# A nanobody against ribosomal protein uL15

The nanobody in this study covered a largely nonpolar patch of β-strands on large ribosomal subunit protein uL15, along with an adjoining loop and nearby helical residues.

Target sequence: MPSRLRKTRKLRGHVSHGHGRIGKHRKHPGGRGNAGGMHHHRINFDKYHPGYFGKVGMRHYHLKRNQSFCPTVNLDKLWTLVSEQTRVNAAKNKTGAAPIIDVVRSGYYKVLGKGKLPKQPVIVKAKFFSRRAEEKIKGVGGACVLVA

Starting nanobody: QVQLQESGGGLVQAGGSLRLSCAASGNIDSILAEGWYRQAPGKERELVASIFTVGYIYYADSVKGRFTISRDNAKNTVYLQMNSLKPEDTAVYYCAAMDKNGDHGFINDEAAYDYWGQGTQVTVSS

Here is the predicted structure of the unmutated complex.
Amino acid sequence: MPSRLRKTRKLRGHVSHGHGRIGKHRKHPGGRGNAGGMHHHRINFDKYHPGYFGKVGMRHYHLKRNQSFCPTVNLDKLWTLVSEQTRVNAAKNKTGAAPIIDVVRSGYYKVLGKGKLPKQPVIVKAKFFSRRAEEKIKGVGGACVLVA
Amino acid sequence: QVQLQESGGGLVQAGGSLRLSCAASGNIDSILAEGWYRQAPGKERELVASIFTVGYIYYADSVKGRFTISRDNAKNTVYLQMNSLKPEDTAVYYCAAMDKNGDHGFINDEAAYDYWGQGTQVTVSS
Repeated sequence: MPSRLRKTRKLRGHVSHGHGRIGKHRKHPGGRGNAGGMHHHRINFDKYHPGYFGKVGMRHYHLKRNQSFCPTVNLDKLWTLVSEQTRVNAAKNKTGAAPIIDVVRSGYYKVLGKGKLPKQPVIVKAKFFSRRAEEKIKGVGGACVLVA
Repeated sequence: QVQLQESGGGLVQAGGSLRLSCAASGNIDSILAEGWYRQAPGKERELVASIFTVGYIYYADSVKGRFTISRDNAKNTVYLQMNSLKPEDTAVYYCAAMDKNGDHGFINDEAAYDYWGQGTQVTVSS
């Protein structure tokens, strides 16, 4: 059987222990950051970062993240925004008076049309409505109110 | 700050008609809805009708088909046309308005109305 001490005996007296002097580990062996994305790291960028290179789309000078901030809520979650007491009172309400749901106070700006509303009128306050959401809200006898 | 002024109350015979007016002044762009409440002696105040700036209209069941609420945007005035009046319609009628930025539960929640008029008496004799 080959002795494992043979490898060790061959390394004694050698300063680099078979690792060479030029080939030592360095802090940045592949370059800094995203360097080499079109050269030696190209396979990685083409596989995991498609479209990383090249200009696309219109420039947005001084773009701030809050310019596109528009949290959305769908119709099927609308009633989860009211308190349990309000939901219970709406179920008991024999006068037919509509509740007013302000999605902006709950942290949403736009109401989208996914889901089904119960057959009772609601008045919804939001900054934006999709066409489908507006149609469904009006379809149950409710109304859409735009707020600033 | 919105000011509301009612007019048009009075005495009328059962089966008669009366038109109430509510003129709004001040920061009228902040109004979400305007409505009419009434309070009969010994009873709680109740919402009779309301009209939202987006066109939604509510009527209490007791007045459906007899009362009509409308809005003249040029005059910032809301009207309540009351037809086929009954003695049980006798009450003080108040104009009220919702602020867009208020905290609202239901359209008939008295606390949802931020501005109130002084009231006008409507008396229906039998």

Residues are numbered sequentially along each chain, without an antibody scheme. At the start, the binder's CDR1 and CDR2 lay against target A97, I100, I123 and V145. CDR3 formed backbone hydrogen bonds with target A98 and I100 and reached the helix carrying target T86 and N89.

All structures and outcomes here are computed predictions, and real binding may differ. Each step edited the template, meaning the best design up to that point.

## Step 1: F106D

The CDR3 edit F106D was predicted to bind far worse. The phenylalanine had rested between target T86, N89 and A90 on one side and A98 and P99 on the other. With a small, charged aspartate there, no reliable complex emerged, suggesting that this template depended on the ring's packing.

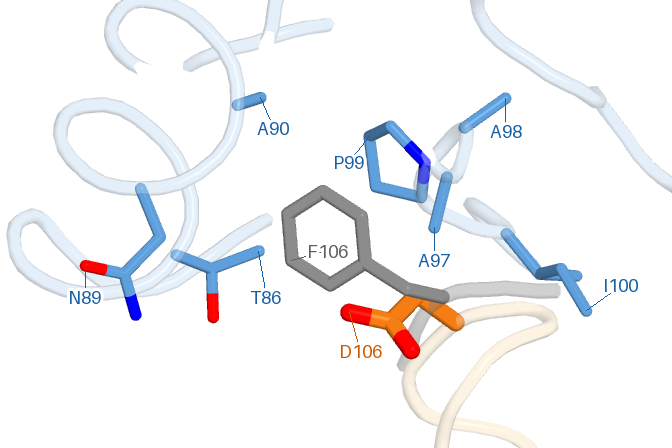
Binder edit F106D, with the old side chain gray, the new one orange, and target residues including T86, N89 and P99 blue. Throughout, dashed lines are the polar contacts of just the one model drawn; some don't hold up in repeat predictions, and the text doesn't count them.

## Step 2: Y58D and F106H

Combining Y58D in CDR2 with F106H gave a much poorer predicted binder. Binder Y58 had leaned on target A97, in the loop that F106 also touched. Both replacements were more polar, and the nanobody could not be placed with confidence. Neither edit could be blamed separately.

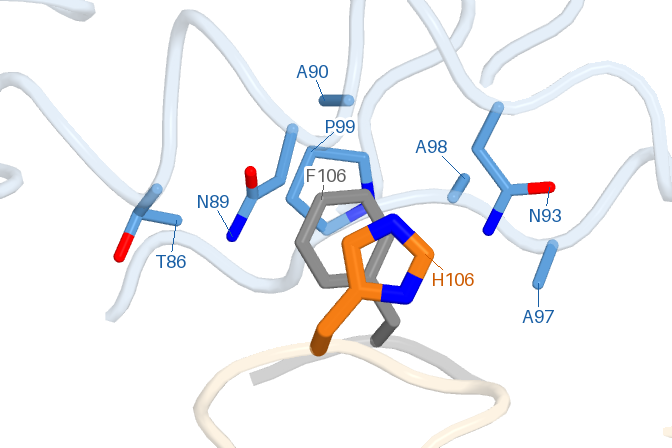
F106H beside target T86, N89, A90 and P99.

## Step 3: F106I

The predicted effect of F106I was strongly negative, and the binding arrangement was uncertain. Isoleucine is nonpolar but shorter than phenylalanine and branched, so hydrophobicity alone apparently could not replace the flat ring in this template.

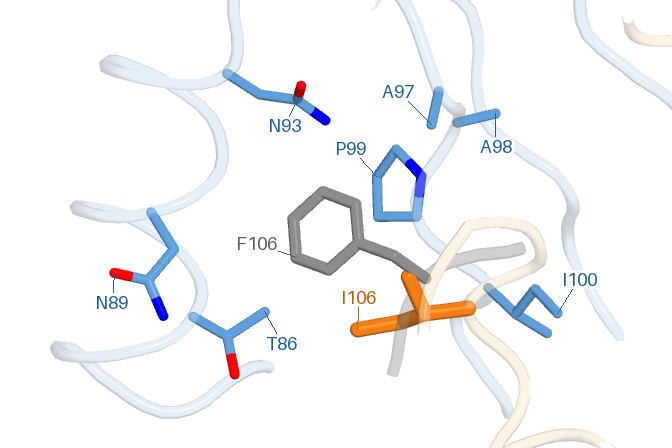
F106I overlaid on the template's pose, near target T86, N89 and P99.

## Step 4: D103M and F106Y

Together, D103M and F106Y left predicted binding about the same, and neither was kept. Methionine lay against target R105, which aspartate had only grazed. Tyrosine preserved most of the ring's contacts and added hydrogen bonds to the backbone of target T86 and A90, without a net benefit for the pair.

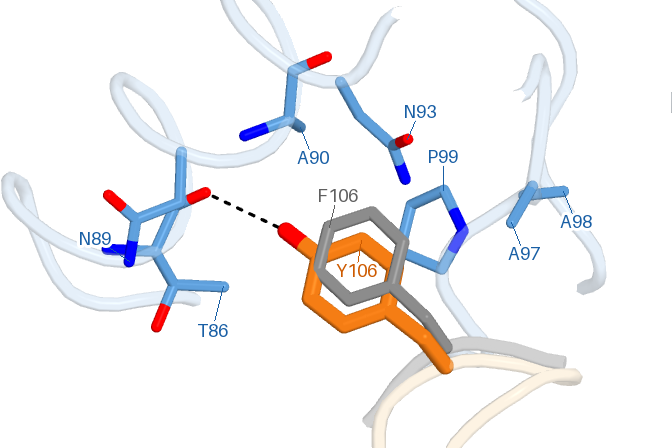
F106Y among target T86, A90, A98 and P99.

## Step 5: K100Y

K100Y in CDR3 was expected to have little effect on affinity, so the template stood. The backbone hydrogen bond to target K125 persisted, and the ring gained contact with target V145 and V147. The contacts did not explain why this brought no advantage.

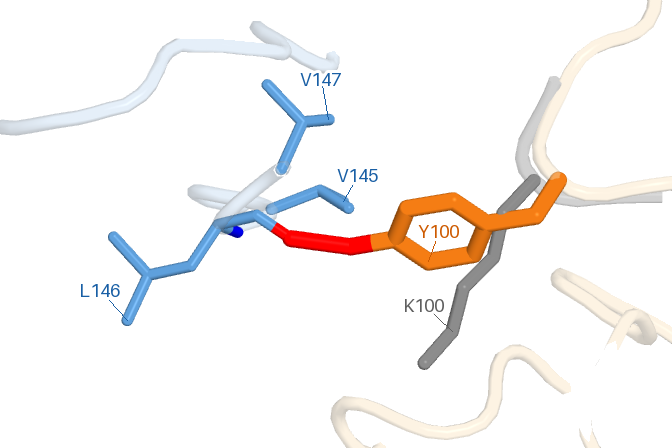
K100Y next to target V145, L146 and V147.

## Step 6: Y58K

Y58K was expected to reduce affinity sharply. A flexible, charged chain replaced the ring that had covered target A97, and no dependable pose was found. This part of the target loop probably favored a broad, uncharged partner.

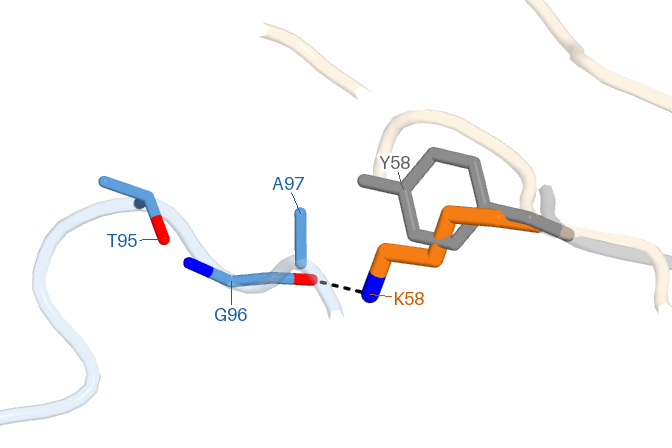
Y58K beside target T95, G96 and A97.

## Step 7: V54I and Y58I

With V54I and Y58I, both in CDR2, the nanobody was predicted to bind much worse. The original residues had touched target V145 and A97, respectively, whereas the variant had no convincing placement. Extra bulk at binder position 54, loss of the ring at 58, or both could have been responsible.

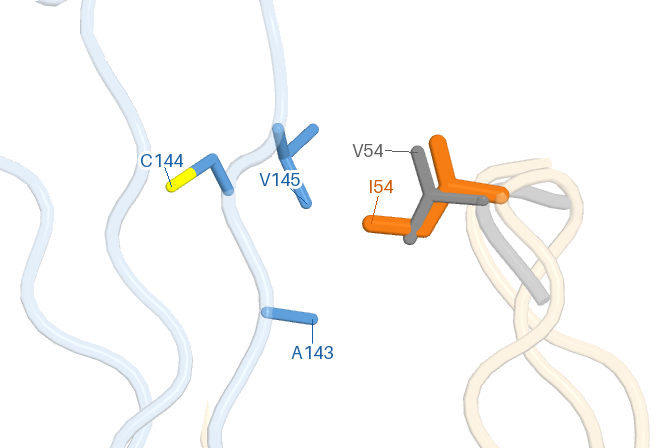
V54I overlaid on the template's pose, near target A143, C144 and V145.

## Step 8: H104I

H104I in CDR3 made a far poorer predicted binder. Histidine had nestled against target I100 and K125 and formed a hydrogen bond to the latter. An isoleucine side chain is neither flat nor able to hydrogen-bond, which may explain why the complex became uncertain.

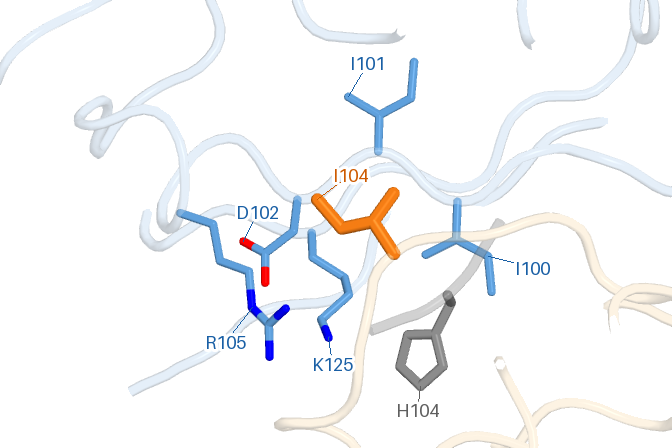
H104I among target I100, D102, R105 and K125.

## Step 9: I107V

The CDR3 edit I107V was expected to enhance affinity and entered the template. Valine kept the backbone hydrogen bond with target A98 and the contact with target I100, while its other packing moved from target A97 to A98. Binder V54 also gained contact with target A143. Removing one carbon may have let the nanobody settle more snugly.

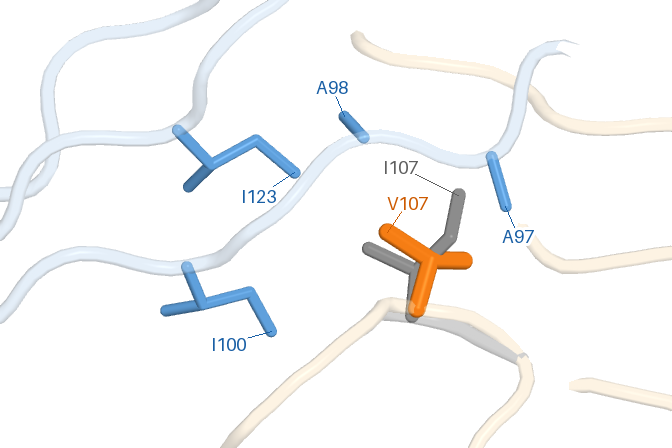
I107V against target A97, A98, I100 and I123.

## Step 10: D103A

The predicted effect of D103A was neutral, and the edit was set aside. Aspartate had brushed target R105, whereas alanine touched target I100 and made a backbone hydrogen bond to target K125. Losses elsewhere may have offset this: binder F52 and H104 left target I100, and binder G102 lost its hydrogen bond to target R105.

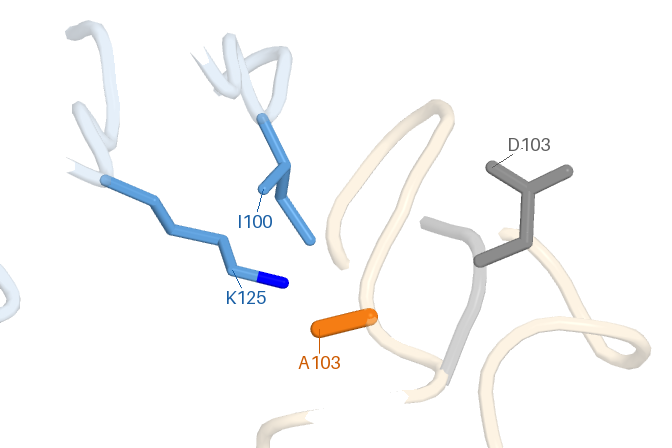
D103A near target I100 and K125, with the old binder overlaid on the new pose.

## Step 11: F106D

On the template containing V107, F106D was predicted to bind worse and was discarded. This time the contacts could be read: of the target residues around the ring, aspartate retained only P99. The lost packing probably went uncompensated.

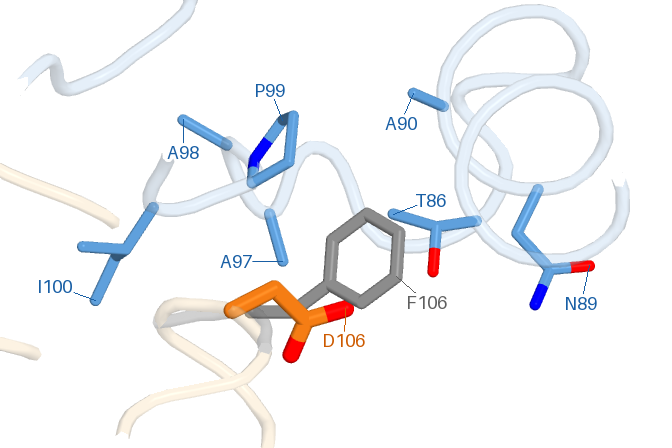
F106D among target T86, N89, A90, A98 and P99.

## Step 12: V54R

V54R had a negative predicted effect, so valine stayed. Arginine formed a salt bridge with target E134 and touched target C144 and L146, but gave up valine's contacts with target A143 and V145. The charge pair apparently did not repay the loss of a compact nonpolar fit.

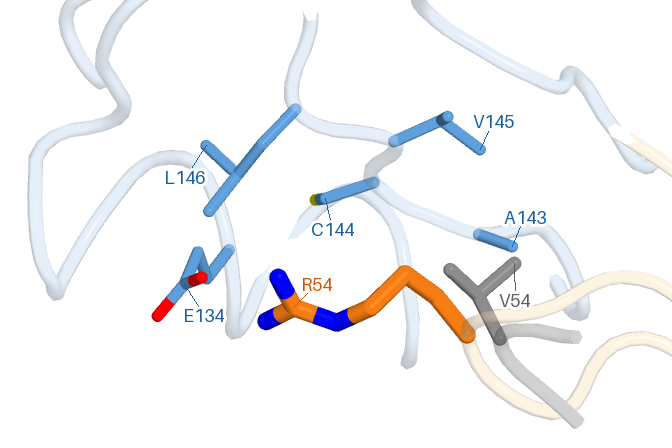
V54R with target E134 and A143 through L146.

## Step 13: K100I

K100I produced a better predicted binder, which became the template. Isoleucine retained the backbone hydrogen bond to target K125 and added packing against target V145 and V147. Tyrosine had reached the same valines without benefit in step 5, so the gain may have reflected a better aliphatic fit or the different template.

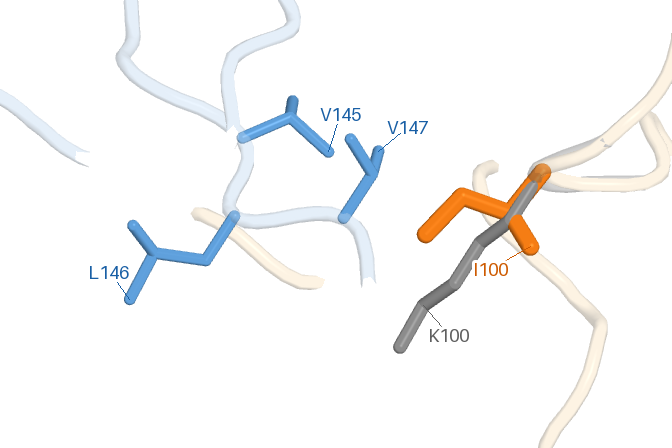
K100I next to target V145, L146 and V147.

## Step 14: D103A

Repeated on the new template, D103A left expected affinity essentially unchanged and was not retained. Alanine again engaged target I100 and K125, and binder V107 gained contact with target A97. Against this, binder F52 lost target I100, and binder N101 and G102 lost their backbone hydrogen bonds to target R105.

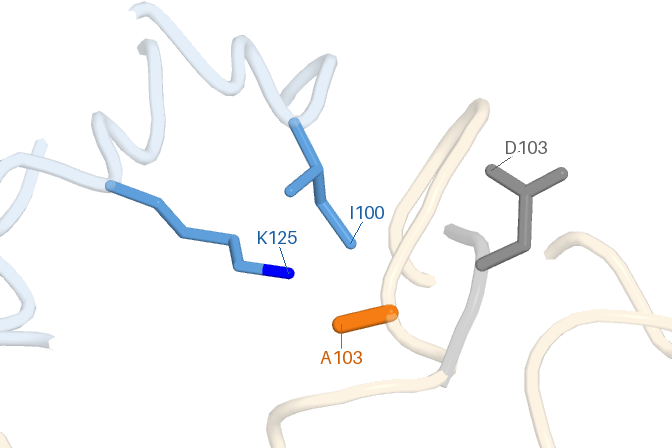
D103A beside target I100 and K125, with the old binder superimposed on the new pose.

## Step 15: D103Y

The D103Y variant was predicted to bind about as well as the template, which stayed in place. Tyrosine found no consistent partner, and binder N101 lost its hydrogen bond to target R105. The original aspartate's glancing contact with that arginine seemed to contribute little.

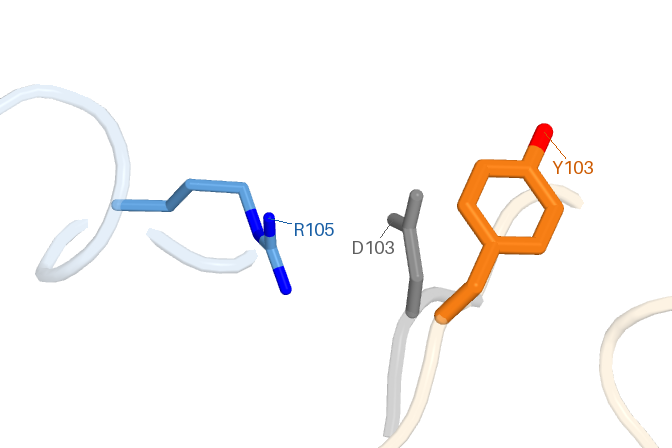
D103Y with target R105.

## Step 16: D103A and F106D

Made together, D103A and F106D were expected to enhance affinity, and both joined the template. Alanine made its backbone hydrogen bond to target K125, while aspartate only skimmed target T86 and N89. Elsewhere, binder H104 gained a hydrogen bond to the backbone of target L81 and contact with target I101, and binder framework residue D61 met target T95. Binder I100 lost target V145, and binder N101 and G102 released target R105.

Alone, D103A had been neutral on this template, and F106D unfavorable on earlier ones. The benefit therefore seemed to depend on context, perhaps because CDR3 rearranged and H104 took over some of the ring's anchoring role.

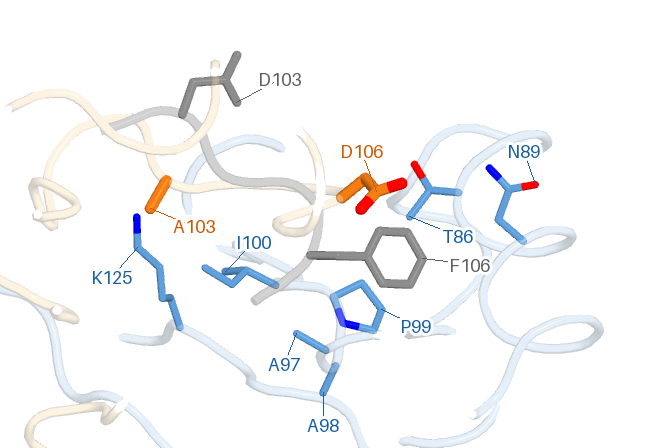
F106D and D103A with target T86, N89, P99, I100 and K125.

## Step 17: H104W

H104W was predicted to bind far worse and was dropped. Histidine had hydrogen-bonded to the backbone of target L81 and D102 while fitting against target I101, D102 and R105. Tryptophan yielded no trustworthy pose, probably because its larger ring could not reproduce that fit.

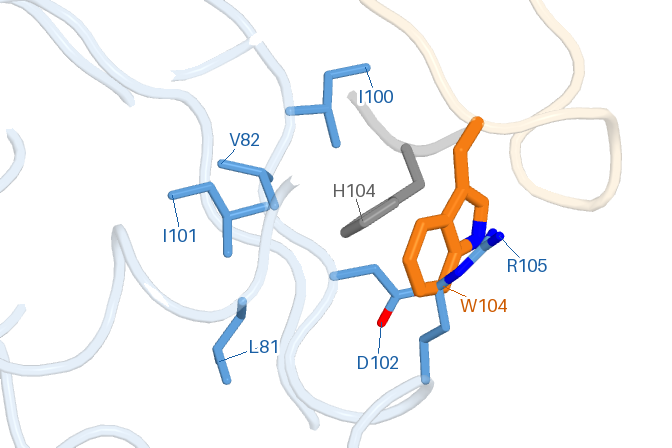
H104W overlaid on the template's pose, among target L81, I101, D102 and R105.

## The resulting design

The best design came from step 16 and carried K100I, D103A, F106D and I107V. It was predicted to bind far better than the starting nanobody, with moderate confidence in the modelled interface.

Final sequence: QVQLQESGGGLVQAGGSLRLSCAASGNIDSILAEGWYRQAPGKERELVASIFTVGYIYYADSVKGRFTISRDNAKNTVYLQMNSLKPEDTAVYYCAAMDINGAHGDVNDEAAYDYWGQGTQVTVSS

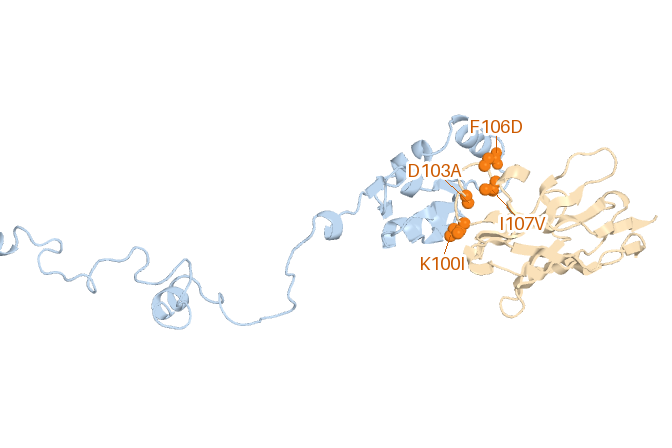
The whole final complex, with the target pale blue, the binder pale orange, and side chains changed from the start as orange spheres.

## What this target wants from a binder

The predictions favored nonpolar cover over target I100, I123, A143, V145 and V147, supplied by binder L32, F52, V54, Y56, M98 and I100. Of these, only positions 54 and 100 were varied, and branched aliphatic side chains did best at both.

Along the target's 96–100 stretch, the favored arrangement had an aromatic ring at binder position 58, a compact valine at 107, and hydrogen bonds from binder G105 and N108 to the target backbone. Binder position 104 favored histidine, a modest ring capable of hydrogen bonding. Position 103 tolerated varied side chains, while 106 favored an aromatic six-membered ring except when aspartate accompanied A103, I100 and V107 in the binder.

The predictions argued against arginine at binder position 54, lysine at 58, isoleucine or tryptophan at 104, and removing the ring at 106 as a lone edit.